# Point mutations in an antibody Fv against a Pseudomonas PepSY domain-containing protein

The target is a PepSY domain-containing protein from Pseudomonas: MWKLTIFLAALGSANLAFADAQCTRADRSTWQLESIFRSAMKQQGYRITKFRVTPGNCYEIYAFDRSSDRVELYFHPVTFALVKAEPVLRR

The starting Fv, with its heavy and light chains each numbered sequentially, is: VH: EVQLVQSGAEVKKPGASVKVSCKASGYTFTSYYIHWVRQAPGQGLEWIGGIIIYLGDTIYRRKFQGRVTMTADTSTSTVYMELSSLRSEDTAVYYCARQESPDLLYWGQGTLVTVSS VL: DVQVTQSPSSLSASVGDRVTITCRSSQSQQFLGGKSLVSWYLHKPGKAPQLLIYEISNRASGVPDRFSGSGSGTDFTLTISSLQPEDFATYYCMQNLGNIFTFGQGTKVEIK

Co-folded model of the target and the binder:
């Protein structure tokens, strides 16, 4: 009984809680270039410290915003629309 | 599984306000946009606005700017849409929807708001 | 502001017919460097809207093969290759620009 609860919780809740955002299923050849995306983010006042393409086909950034607060944001690689924002630990 | 459950139907008089709730479950509530879309009788779908709680970011269609306010209660995972200065043309079914980029994939069941004298 | 216009506003059709609905945006726009994309929704009375096609031509999960989307620039098309009884509904195109959503006025597909 506890084994079923713990096992199902590990299978269900842990994976669900940390599942990556899904941004697009479109082929990467249709995406805008990373350089264009970085330029767009800079114009909005972000200072990117880390960039990656996620398994959910998002442009993910770790950055400082205009207030110098840390943010973790997920963007659609064509529309550049914000898809998801994650809480970032202080410090 | 993502689920959105809305509050029940409301009847209001012109000039009043209405506050519709949308309780979310099955995902990290503060990390995604929730949008509101309505359909008046005999009319098409009309987007009202959206909110992403973690950033405190709201976007409203210009037509509703000044009459609509979207808020959230993180302790209950609930988004609220308040529409003020109601008119008869605000009679509609109001839907909340969670954005699954780039689109509105998950929808609430709808809330009928009737504005009549 | 972006305007999105569907054609026709309504149509009558029989089961098995090919149905074509068009959607035109007032202009193709960028928002903060990003480009807009078009999607299609189905809506039946008493039910929530249902996503059919996203990013112009991709079927959403569980959407039958008879639904297809195409288009470019400002002109987009939804096609139902062989209309089924469950397809009598109102169809909407939608443009997302910077998470501002603009629906077309809708196309009601009715039984002939």
């Amino acid at each position: 009984m506890w084994k079923l609860t713990i096992f199902l919780a590990a299978l269900g809740s842990a994976n669900l809680a940390f599942a990556d955002a899904q941004c697009t299923r479109a082929d990467r050849s249709t995406w805008q270039l990373e350089s264009i995306f970085r330029s767009a983010m800079k114009q909005q006042g972000y200072r990117i410290t880390k960039f990656r393409v996620t398994p959910g086909n998002c442009y993910e950034i770790y950055a400082f915003d205009r207030s110098s607060d840390r943010v973790e944001l997920y963007f659609h690689p064509v529309t550049f629309a914000l898809v998801k924002a994650e809480p970032v630990l202080r410090r | 599984e993502v689920q959105l459950v809305q509050s029940g139907a409301e009847v209001k008089k012109p000039g009043a306000s209405v506050k519709v709730s949308c309780k979310a479950s099955g995902y990290t509530f503060t990390s995604y946009y929730i949008h509101w879309v309505r359909q008046a009788p005999g009319q098409g779908l009309e987007w009202i606005g959206g909110i992403i709680i973690y950033l405190g970011d709201t976007i409203y269609r210009r037509k509703f700017q000044g009459r609509v306010t979207m808020t959230a209660d993180t302790s209950t995972s609930t988004v609220y849409m308040e529409l003020s200065s109601l008119r008869s043309e605000d009679t509609a079914v109001y839907y909340c929807a969670r954005q699954e980029s780039p689109d509105l994939l998950y929808w609430g069941q709808g809330t009928l708001v009737t504005v009549s004298s | 502001d972006v305007q999105v216009t569907q054609s026709p506003s309504s149509l009558s059709a029989s089961v098995g017919d090919r149905v074509t609905i068009t959607c035109r945006s007032s202009q193709s726009q960028q928002f903060l460097g990003g480009k807009s994309l078009v999607s299609w929704y189905l809506h039946k009375p008493g039910k929530a809207p249902q996503l059919l096609i996203y990013e112009i031509s991709n079927r959403a999960s569980g959407v039958p093969d008879r639904f297809s989307g195409s288009g470019s620039g400002t002109d987009f098309t939804l096609t139902i290759s062989s209309l089924q009884p469950e397809d009598f509904a109102t169809y909407y195109c939608m443009q997302n620009l910077g998470n501002i959503f603009t629906f077309g006025q809708g196309t009601k597909v009715e039984i002939k």

Every structure and every effect on binding described here comes from a computational prediction rather than a measurement.

## Light Phe31→His

Does light Phe31→His make a better binder than the starting design? Yes, it is predicted to bind far better.

Light position 31 lies in CDR-L1, where neither phenylalanine nor the smaller, more polar histidine keeps a steady contact with the target. Next door, however, light Leu32 gains packing against Ala40 in a target helix. The mutation may help the loop settle against that helix, though the contacts hardly explain so large an effect. This mutant becomes the baseline.

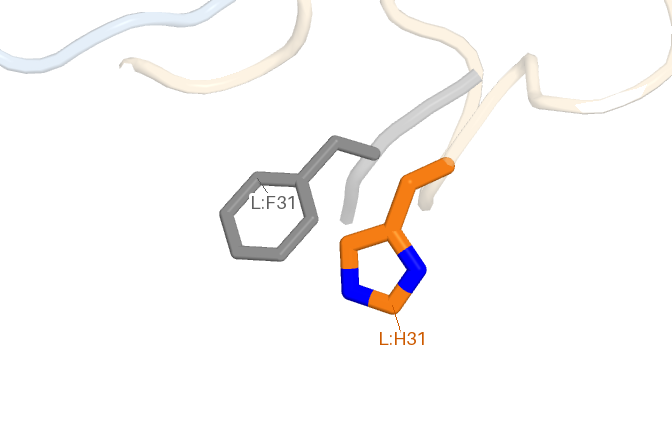
Light Phe31→His, with the old side chain in gray and the new one in orange; target residues, blue in the close-ups, are too distant to appear here. Dashes in these pictures mark polar contacts in a single prediction; the text follows the consensus of the predictions, so the two can differ.

## Heavy Pro102→Ala

What is the verdict on heavy Pro102→Ala: tighter, looser or the same? Tighter, according to the prediction.

In CDR-H3, proline rests against target His76, whereas alanine only grazes His76, Thr79 and Ala81. Nearby, heavy Gln99 gains a hydrogen bond to the backbone of target Leu82, while heavy Ser101 loses its packing against target Val83. Removing proline's rigid ring plausibly lets the loop find a better overall fit. Alanine joins the baseline.

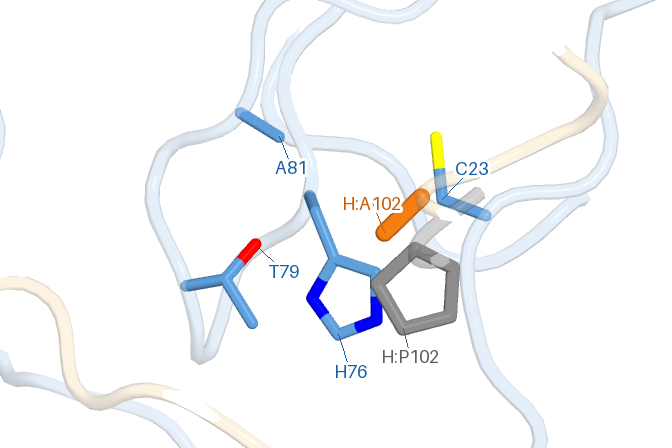
Heavy Pro102→Ala beside target Cys23, His76, Thr79 and Ala81.

## Heavy Ser101→Asn

Is heavy Ser101→Asn affinity-enhancing, affinity-reducing or neutral? It is predicted to be about neutral.

This CDR-H3 serine sits against target Cys23 and hydrogen-bonds to its backbone. Asparagine keeps the packing but drops the bond. Gains elsewhere may compensate: heavy Tyr54 meets target Ala85, heavy Ala102 settles against target His76, and light Gly98 forms a backbone-to-backbone hydrogen bond with target Thr79. The baseline keeps serine.

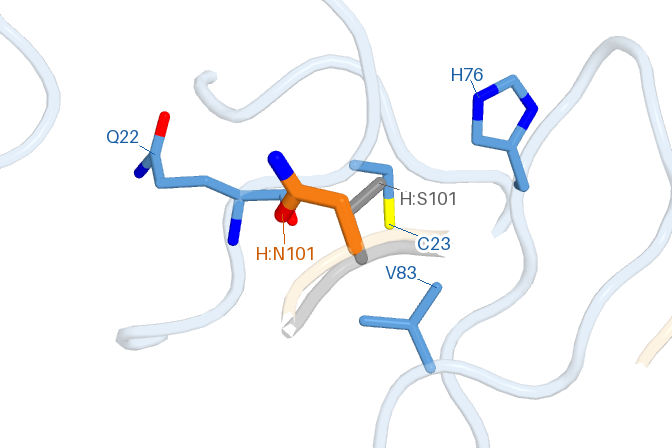
Heavy Ser101→Asn with target Gln22, Cys23, His76 and Val83.

## Heavy Ser101→Ile

Should heavy Ser101→Ile be considered a downgrade from the baseline? Yes, the computed downgrade is large.

Isoleucine also touches target Cys23 without serine's hydrogen bond, but now the binding pose shifts. Heavy Ile52 loses contact with target Leu82, and light Leu32 with target Ala40. Since asparagine gives up the same bond at no net cost, the likelier problem is a branched, hydrophobic side chain beside the target's polar backbone. Serine stays.

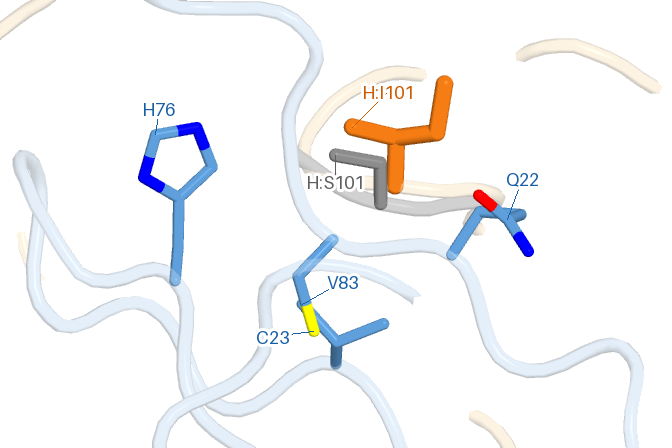
Heavy Ser101→Ile with target Gln22, Cys23, His76 and Val83.

## Light Ser61→Pro

Is light Ser61→Pro a good idea or a bad one for binding? Neither, really: predicted binding holds steady.

Proline restricts the backbone at this CDR-L2 position, but neither residue has a lasting contact with the target, which probably leaves little to gain or lose. The mutation is not carried forward.

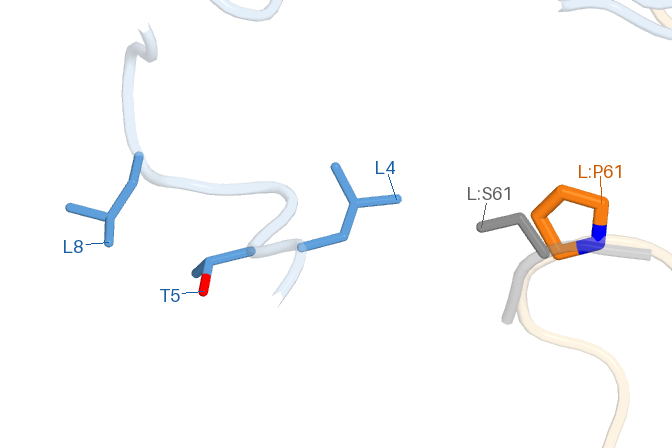
Light Ser61→Pro with target Leu4, Thr5 and Leu8.

## Heavy Tyr54→Trp

Is the effect of heavy Tyr54→Trp on affinity positive, negative or null? The predicted effect is negative.

In CDR-H2, tyrosine lies against target Glu86 and Pro87, where a strand gives way to a loop, and hydrogen-bonds to the backbone of target Val88. Tryptophan retains the packing and loses the bond. Its larger ring system adds no new partner and may fit awkwardly here, although this mutant alone cannot separate bulk from the missing bond. The baseline is unchanged.

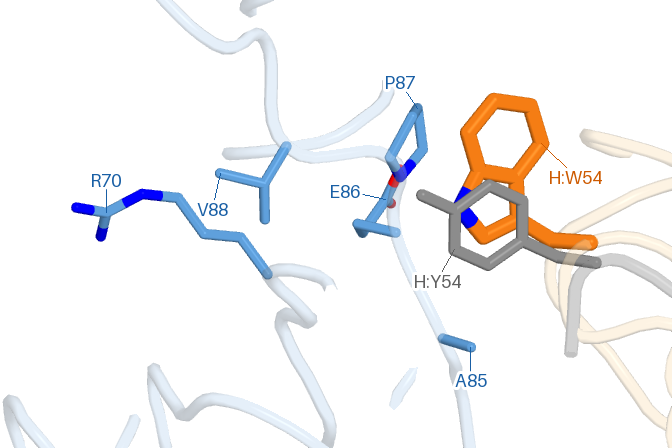
Heavy Tyr54→Trp among target Arg70, Ala85, Glu86, Pro87 and Val88.

## Light Glu55→Asn

Suppose someone claims that light Glu55→Asn improves on the baseline. Should we agree? No, it is predicted to bind far worse.

This CDR-L2 glutamate hydrogen-bonds to target Thr24, His76 and the backbone of Arg25, and also packs against Thr24. Asparagine preserves the bonds to Thr24 and His76 but loses the rest. Although the backbone of light Arg59 picks up a bond to target Arg25, packing disappears between heavy Ile52 and target Leu82, light Leu32 and target Ala40, and light Asn99 and target Ala81. Glutamate's reach, its charge or both appear to matter, and it is retained.

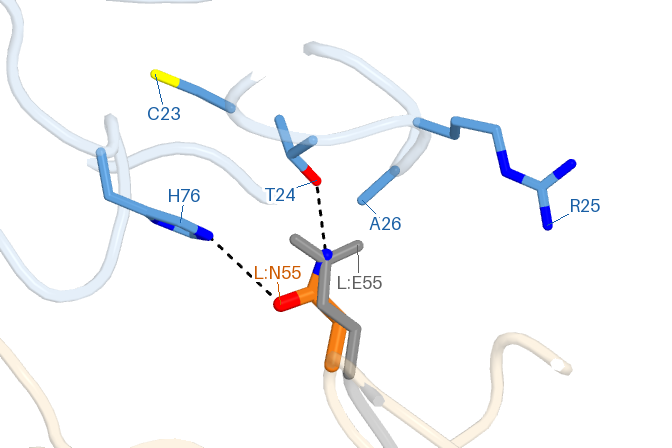
Light Glu55→Asn with target Cys23, Thr24, Arg25, Ala26 and His76.

## Heavy Tyr106→Phe

Does heavy Tyr106→Phe leave binding tighter, looser or the same? About the same, as modelled.

The mutation removes a hydroxyl from a CDR-H3 residue that has no consistent target contact in either form. The pose does shift, for reasons the contacts do not reveal. Tyrosine remains in the baseline.

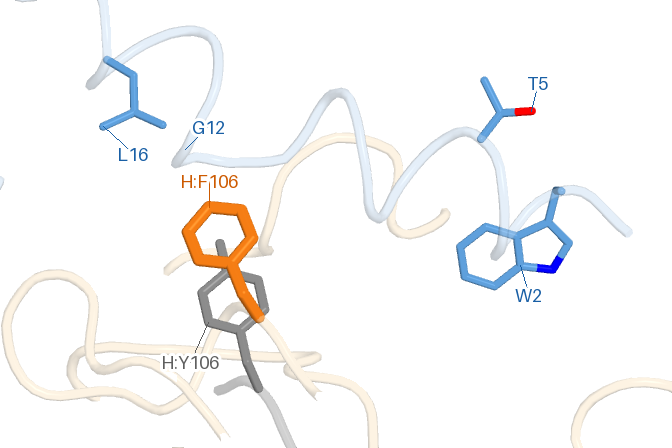
Heavy Tyr106→Phe with target Trp2, Thr5, Gly12 and Leu16.

## Light Glu55→His

How does light Glu55→His classify: affinity-enhancing, affinity-reducing or neutral? It is predicted to be strongly affinity-reducing.

The mutant cannot be placed reliably on the target, so histidine's contacts are unknown. A mostly neutral ring is probably a poor substitute for the flexible carboxylate that bonds with target Thr24, His76 and the Arg25 backbone. Together with the asparagine result, this suggests that being polar is not enough here. Glutamate stays.

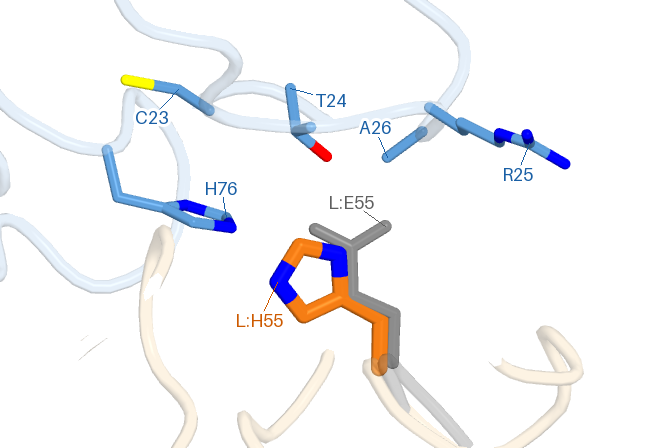
Light Glu55→His, laid onto the baseline pose, with target Cys23, Thr24, Arg25, Ala26 and His76.

## Heavy Tyr33→Asp

Is heavy Tyr33→Asp a step down from the baseline? Yes, a steep one in predicted binding.

Tyrosine in CDR-H1 presses against target Leu82, pairing an aromatic face with a hydrophobic side chain. With aspartate, no dependable model of the complex emerges. A short, charged residue would presumably give up that packing and be costly to bury beside leucine. The baseline keeps tyrosine.

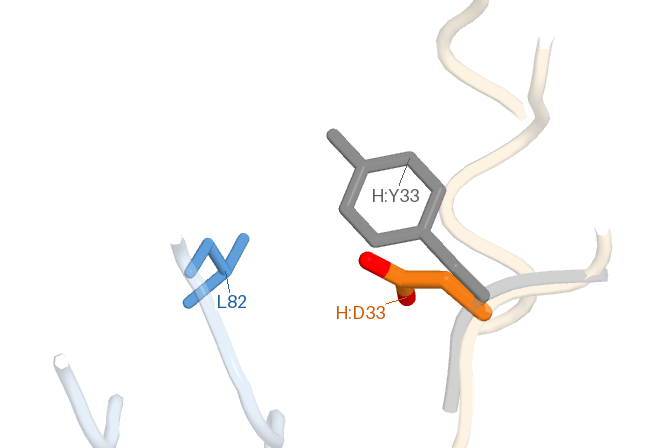
Heavy Tyr33→Asp, overlaid on the baseline pose, next to target Leu82.

## Heavy Ser31→Lys

Heavy Ser31→Lys: good idea or bad idea? A bad one by this prediction, with binding expected to drop sharply.

This CDR-H1 serine sits close to a target strand, packing against Lys84 and hydrogen-bonding to the backbone of Ala85 through both its own backbone and its side chain. The lysine mutant's placement is too uncertain to interpret. Its long side chain may disrupt that close approach, and its positive charge may be unwelcome beside target Lys84. Serine is kept.

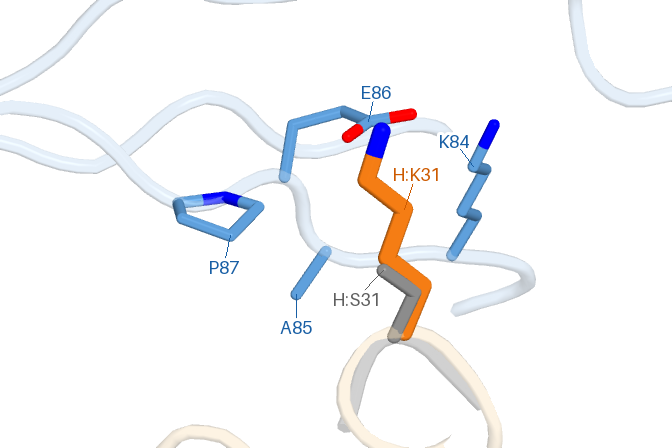
Heavy Ser31→Lys, superimposed on the baseline pose, with target Lys84, Ala85, Glu86 and Pro87.

## Heavy Ala102→Phe

Does heavy Ala102→Phe have a positive, negative or null effect on affinity? The computed effect is strongly negative.

Alanine just brushes target His76, Thr79 and Ala81, but light contact need not mean spare room. Phenylalanine yields no trustworthy binding pose, so crowding is only an inference. It does fit the order at this position, with alanine ahead of proline and the bulky aromatic faring poorly. Alanine remains.

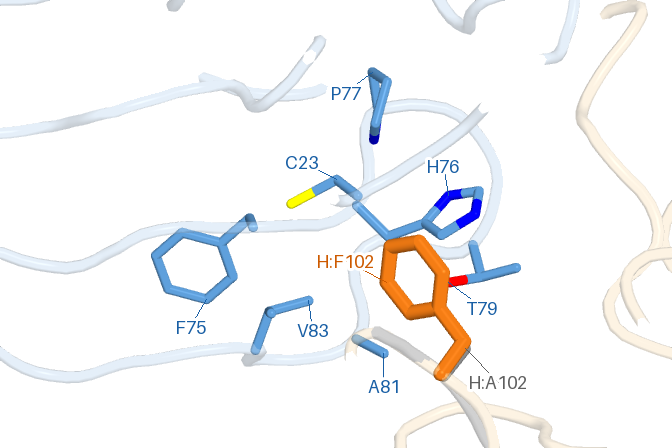
Heavy Ala102→Phe, laid onto the baseline pose, with target residues including His76, Thr79, Ala81 and Val83.

## Heavy Tyr54→Leu

Would it be fair to call the heavy Tyr54→Leu mutant a better binder than the baseline? Yes, it is predicted to bind better.

Leucine gives up tyrosine's hydrogen bond to the target Val88 backbone, keeps the packing against Glu86 and Pro87, and adds Ala85. Elsewhere, heavy Ala102 closes against target His76, and the backbones of light Gly98 and target Thr79 form a hydrogen bond.

Leucine and tryptophan lose the same bond with opposite outcomes, so shape seems to matter more: a compact hydrophobic side chain may nestle better against the end of the strand. Leucine enters the baseline.

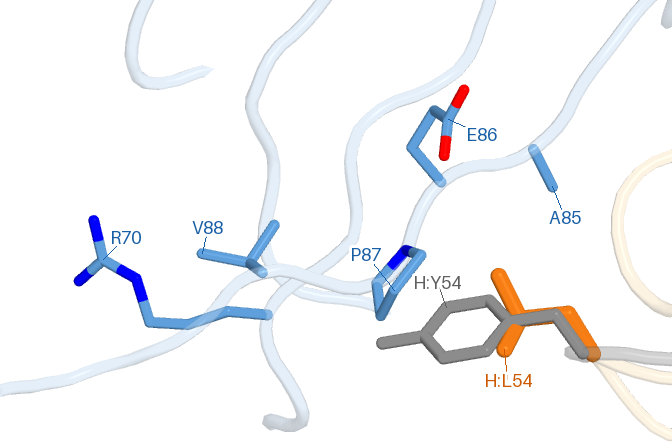
Heavy Tyr54→Leu among target Arg70, Ala85, Glu86, Pro87 and Val88.

## Light Gly34→Met

What is the call on light Gly34→Met: tighter, looser or unchanged? Predicted binding is essentially unchanged.

This CDR-L1 glycine skims target Gln32, Val78, Thr79 and Phe80, and methionine makes similarly faint contact with Gln44, Thr79 and Phe80. Light Lys35 gains a backbone-to-backbone hydrogen bond with target Thr79, but heavy Ile52, heavy Ala102 and light Leu32 lose their packing against target Leu82, His76 and Gln44, respectively. The changes appear to cancel, and glycine stays.

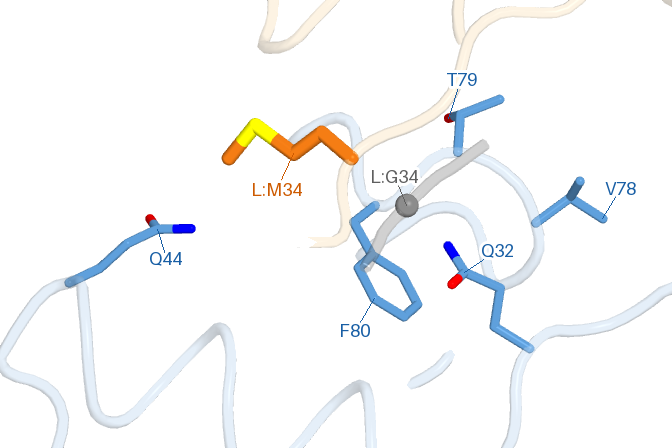
Light Gly34→Met with target Gln32, Gln44, Val78, Thr79 and Phe80.

## Light Leu37→Ser

Does light Leu37→Ser enhance affinity, reduce it or count as neutral? In the prediction, it is roughly neutral.

Leucine in CDR-L1 leans on target Val78 and Thr79, while the smaller serine scarcely reaches Thr79. Light Glu55 also loses its hydrogen bonds to the backbones of target Arg25 and Ala26. The contacts do not explain why these losses cost so little. The baseline retains leucine.

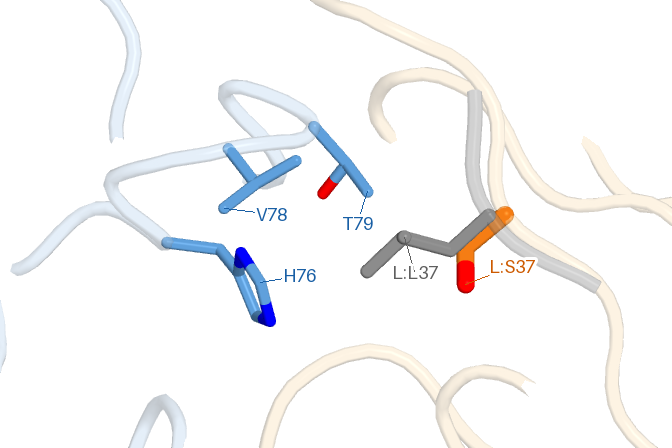
Light Leu37→Ser beside target His76, Val78 and Thr79.

## Heavy Gly26→Tyr

Does heavy Gly26→Tyr amount to a downgrade? No, it is predicted to be a sideways move.

Neither glycine nor the much larger tyrosine holds a contact with the target from this CDR-H1 position, so the ring probably has nothing to engage. Over in the framework, light Tyr54 gains a hydrogen bond to target Arg25, with no clear benefit. The mutation is set aside.

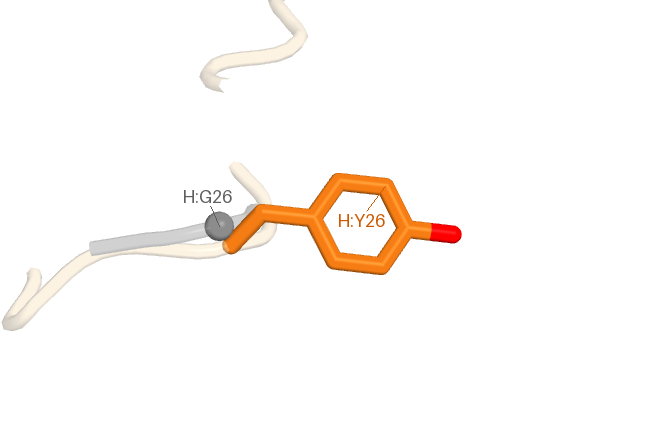
Heavy Gly26→Tyr, with the baseline laid onto the mutant's pose and no target residue near enough to draw.

## Heavy Thr28→Trp

Is heavy Thr28→Trp good or bad for binding? Neither: modelled binding stays about level.

Threonine at this CDR-H1 position has no steady partner, whereas tryptophan reaches target Phe18. The hydrogen bond between light Tyr54 and target Arg25 appears here too. Aromatic rings often pair well, but Phe18 lies outside the main binding site, where extra packing may add little. Threonine is kept.

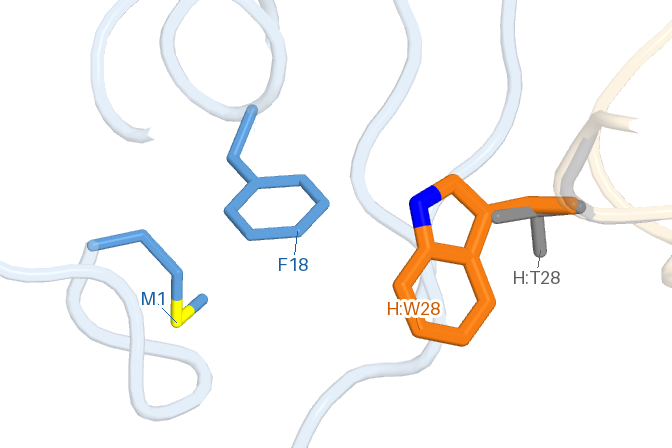
Heavy Thr28→Trp with target Met1 and Phe18.

## Light Gly34→Ala

Is the effect of light Gly34→Ala on affinity positive, negative or null? It is computed to be close to null.

The added methyl group turns glycine's glancing contacts into packing against target Thr79 and Phe80. As with methionine, the position seems to accept a side chain without rewarding it. Glycine remains.

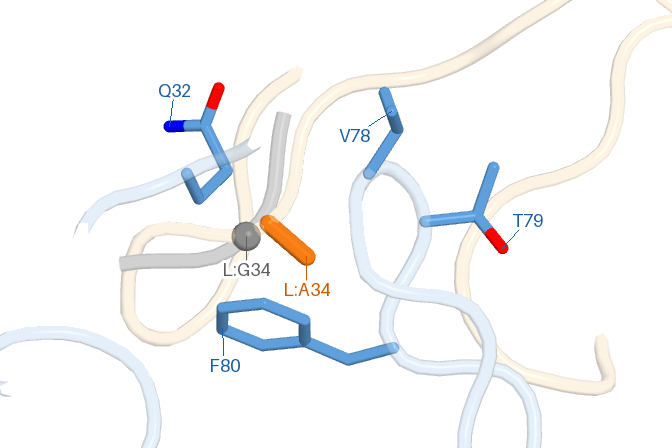
Light Gly34→Ala with target Gln32, Val78, Thr79 and Phe80.

## Light Phe31→His / heavy Pro102→Ala / heavy Tyr54→Leu

The best design in the series carries light Phe31→His / heavy Pro102→Ala / heavy Tyr54→Leu. It is predicted to bind far better than the starting Fv, and its interface is modelled with confidence.

Its sequence is: VH: EVQLVQSGAEVKKPGASVKVSCKASGYTFTSYYIHWVRQAPGQGLEWIGGIIILLGDTIYRRKFQGRVTMTADTSTSTVYMELSSLRSEDTAVYYCARQESADLLYWGQGTLVTVSS VL: DVQVTQSPSSLSASVGDRVTITCRSSQSQQHLGGKSLVSWYLHKPGKAPQLLIYEISNRASGVPDRFSGSGSGTDFTLTISSLQPEDFATYYCMQNLGNIFTFGQGTKVEIK

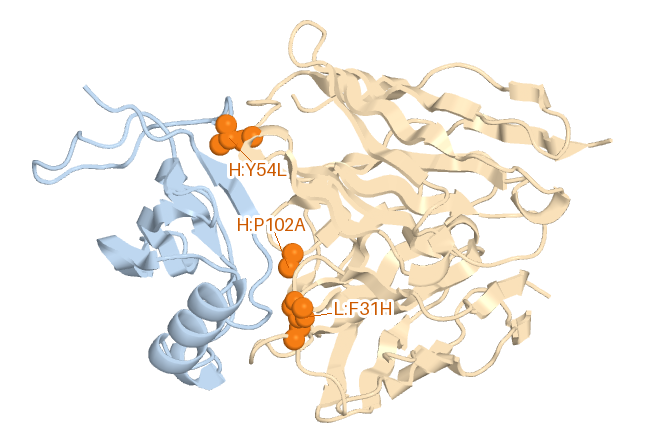
The whole final complex, with the target in pale blue, the binder in pale orange and the side chains that differ from the start as orange spheres.

## What this target wants from a binder

Along the target stretch from Leu82 to Pro87, the predictions favor hydrogen bonds to the backbone, flanked by hydrophobic packing. Heavy Ser31 bonds to target Ala85, and heavy Gln99 and light Asn99 to target Leu82. Heavy Tyr33 and Ile52 cover that same leucine, while at heavy position 54 leucine is preferred over either aromatic.

Around target Cys23 to Ala26 and His76, they favor glutamate at light position 55, a small polar residue at heavy 101 and alanine at heavy 102. In CDR-L1, histidine is preferred to phenylalanine at light position 31, perhaps because it helps light Leu32 lie against the target helix.

The predictions argue against lysine at heavy 31, aspartate at heavy 33, isoleucine at heavy 101, large rings at heavy 54 or 102, and trading light Glu55 for asparagine or histidine. They are largely indifferent to the mutations tried at heavy 26, 28 and 106 and light 34, 37 and 61. Overall, they favor side chains that fit compactly at the main site, and give little reward for added bulk around it.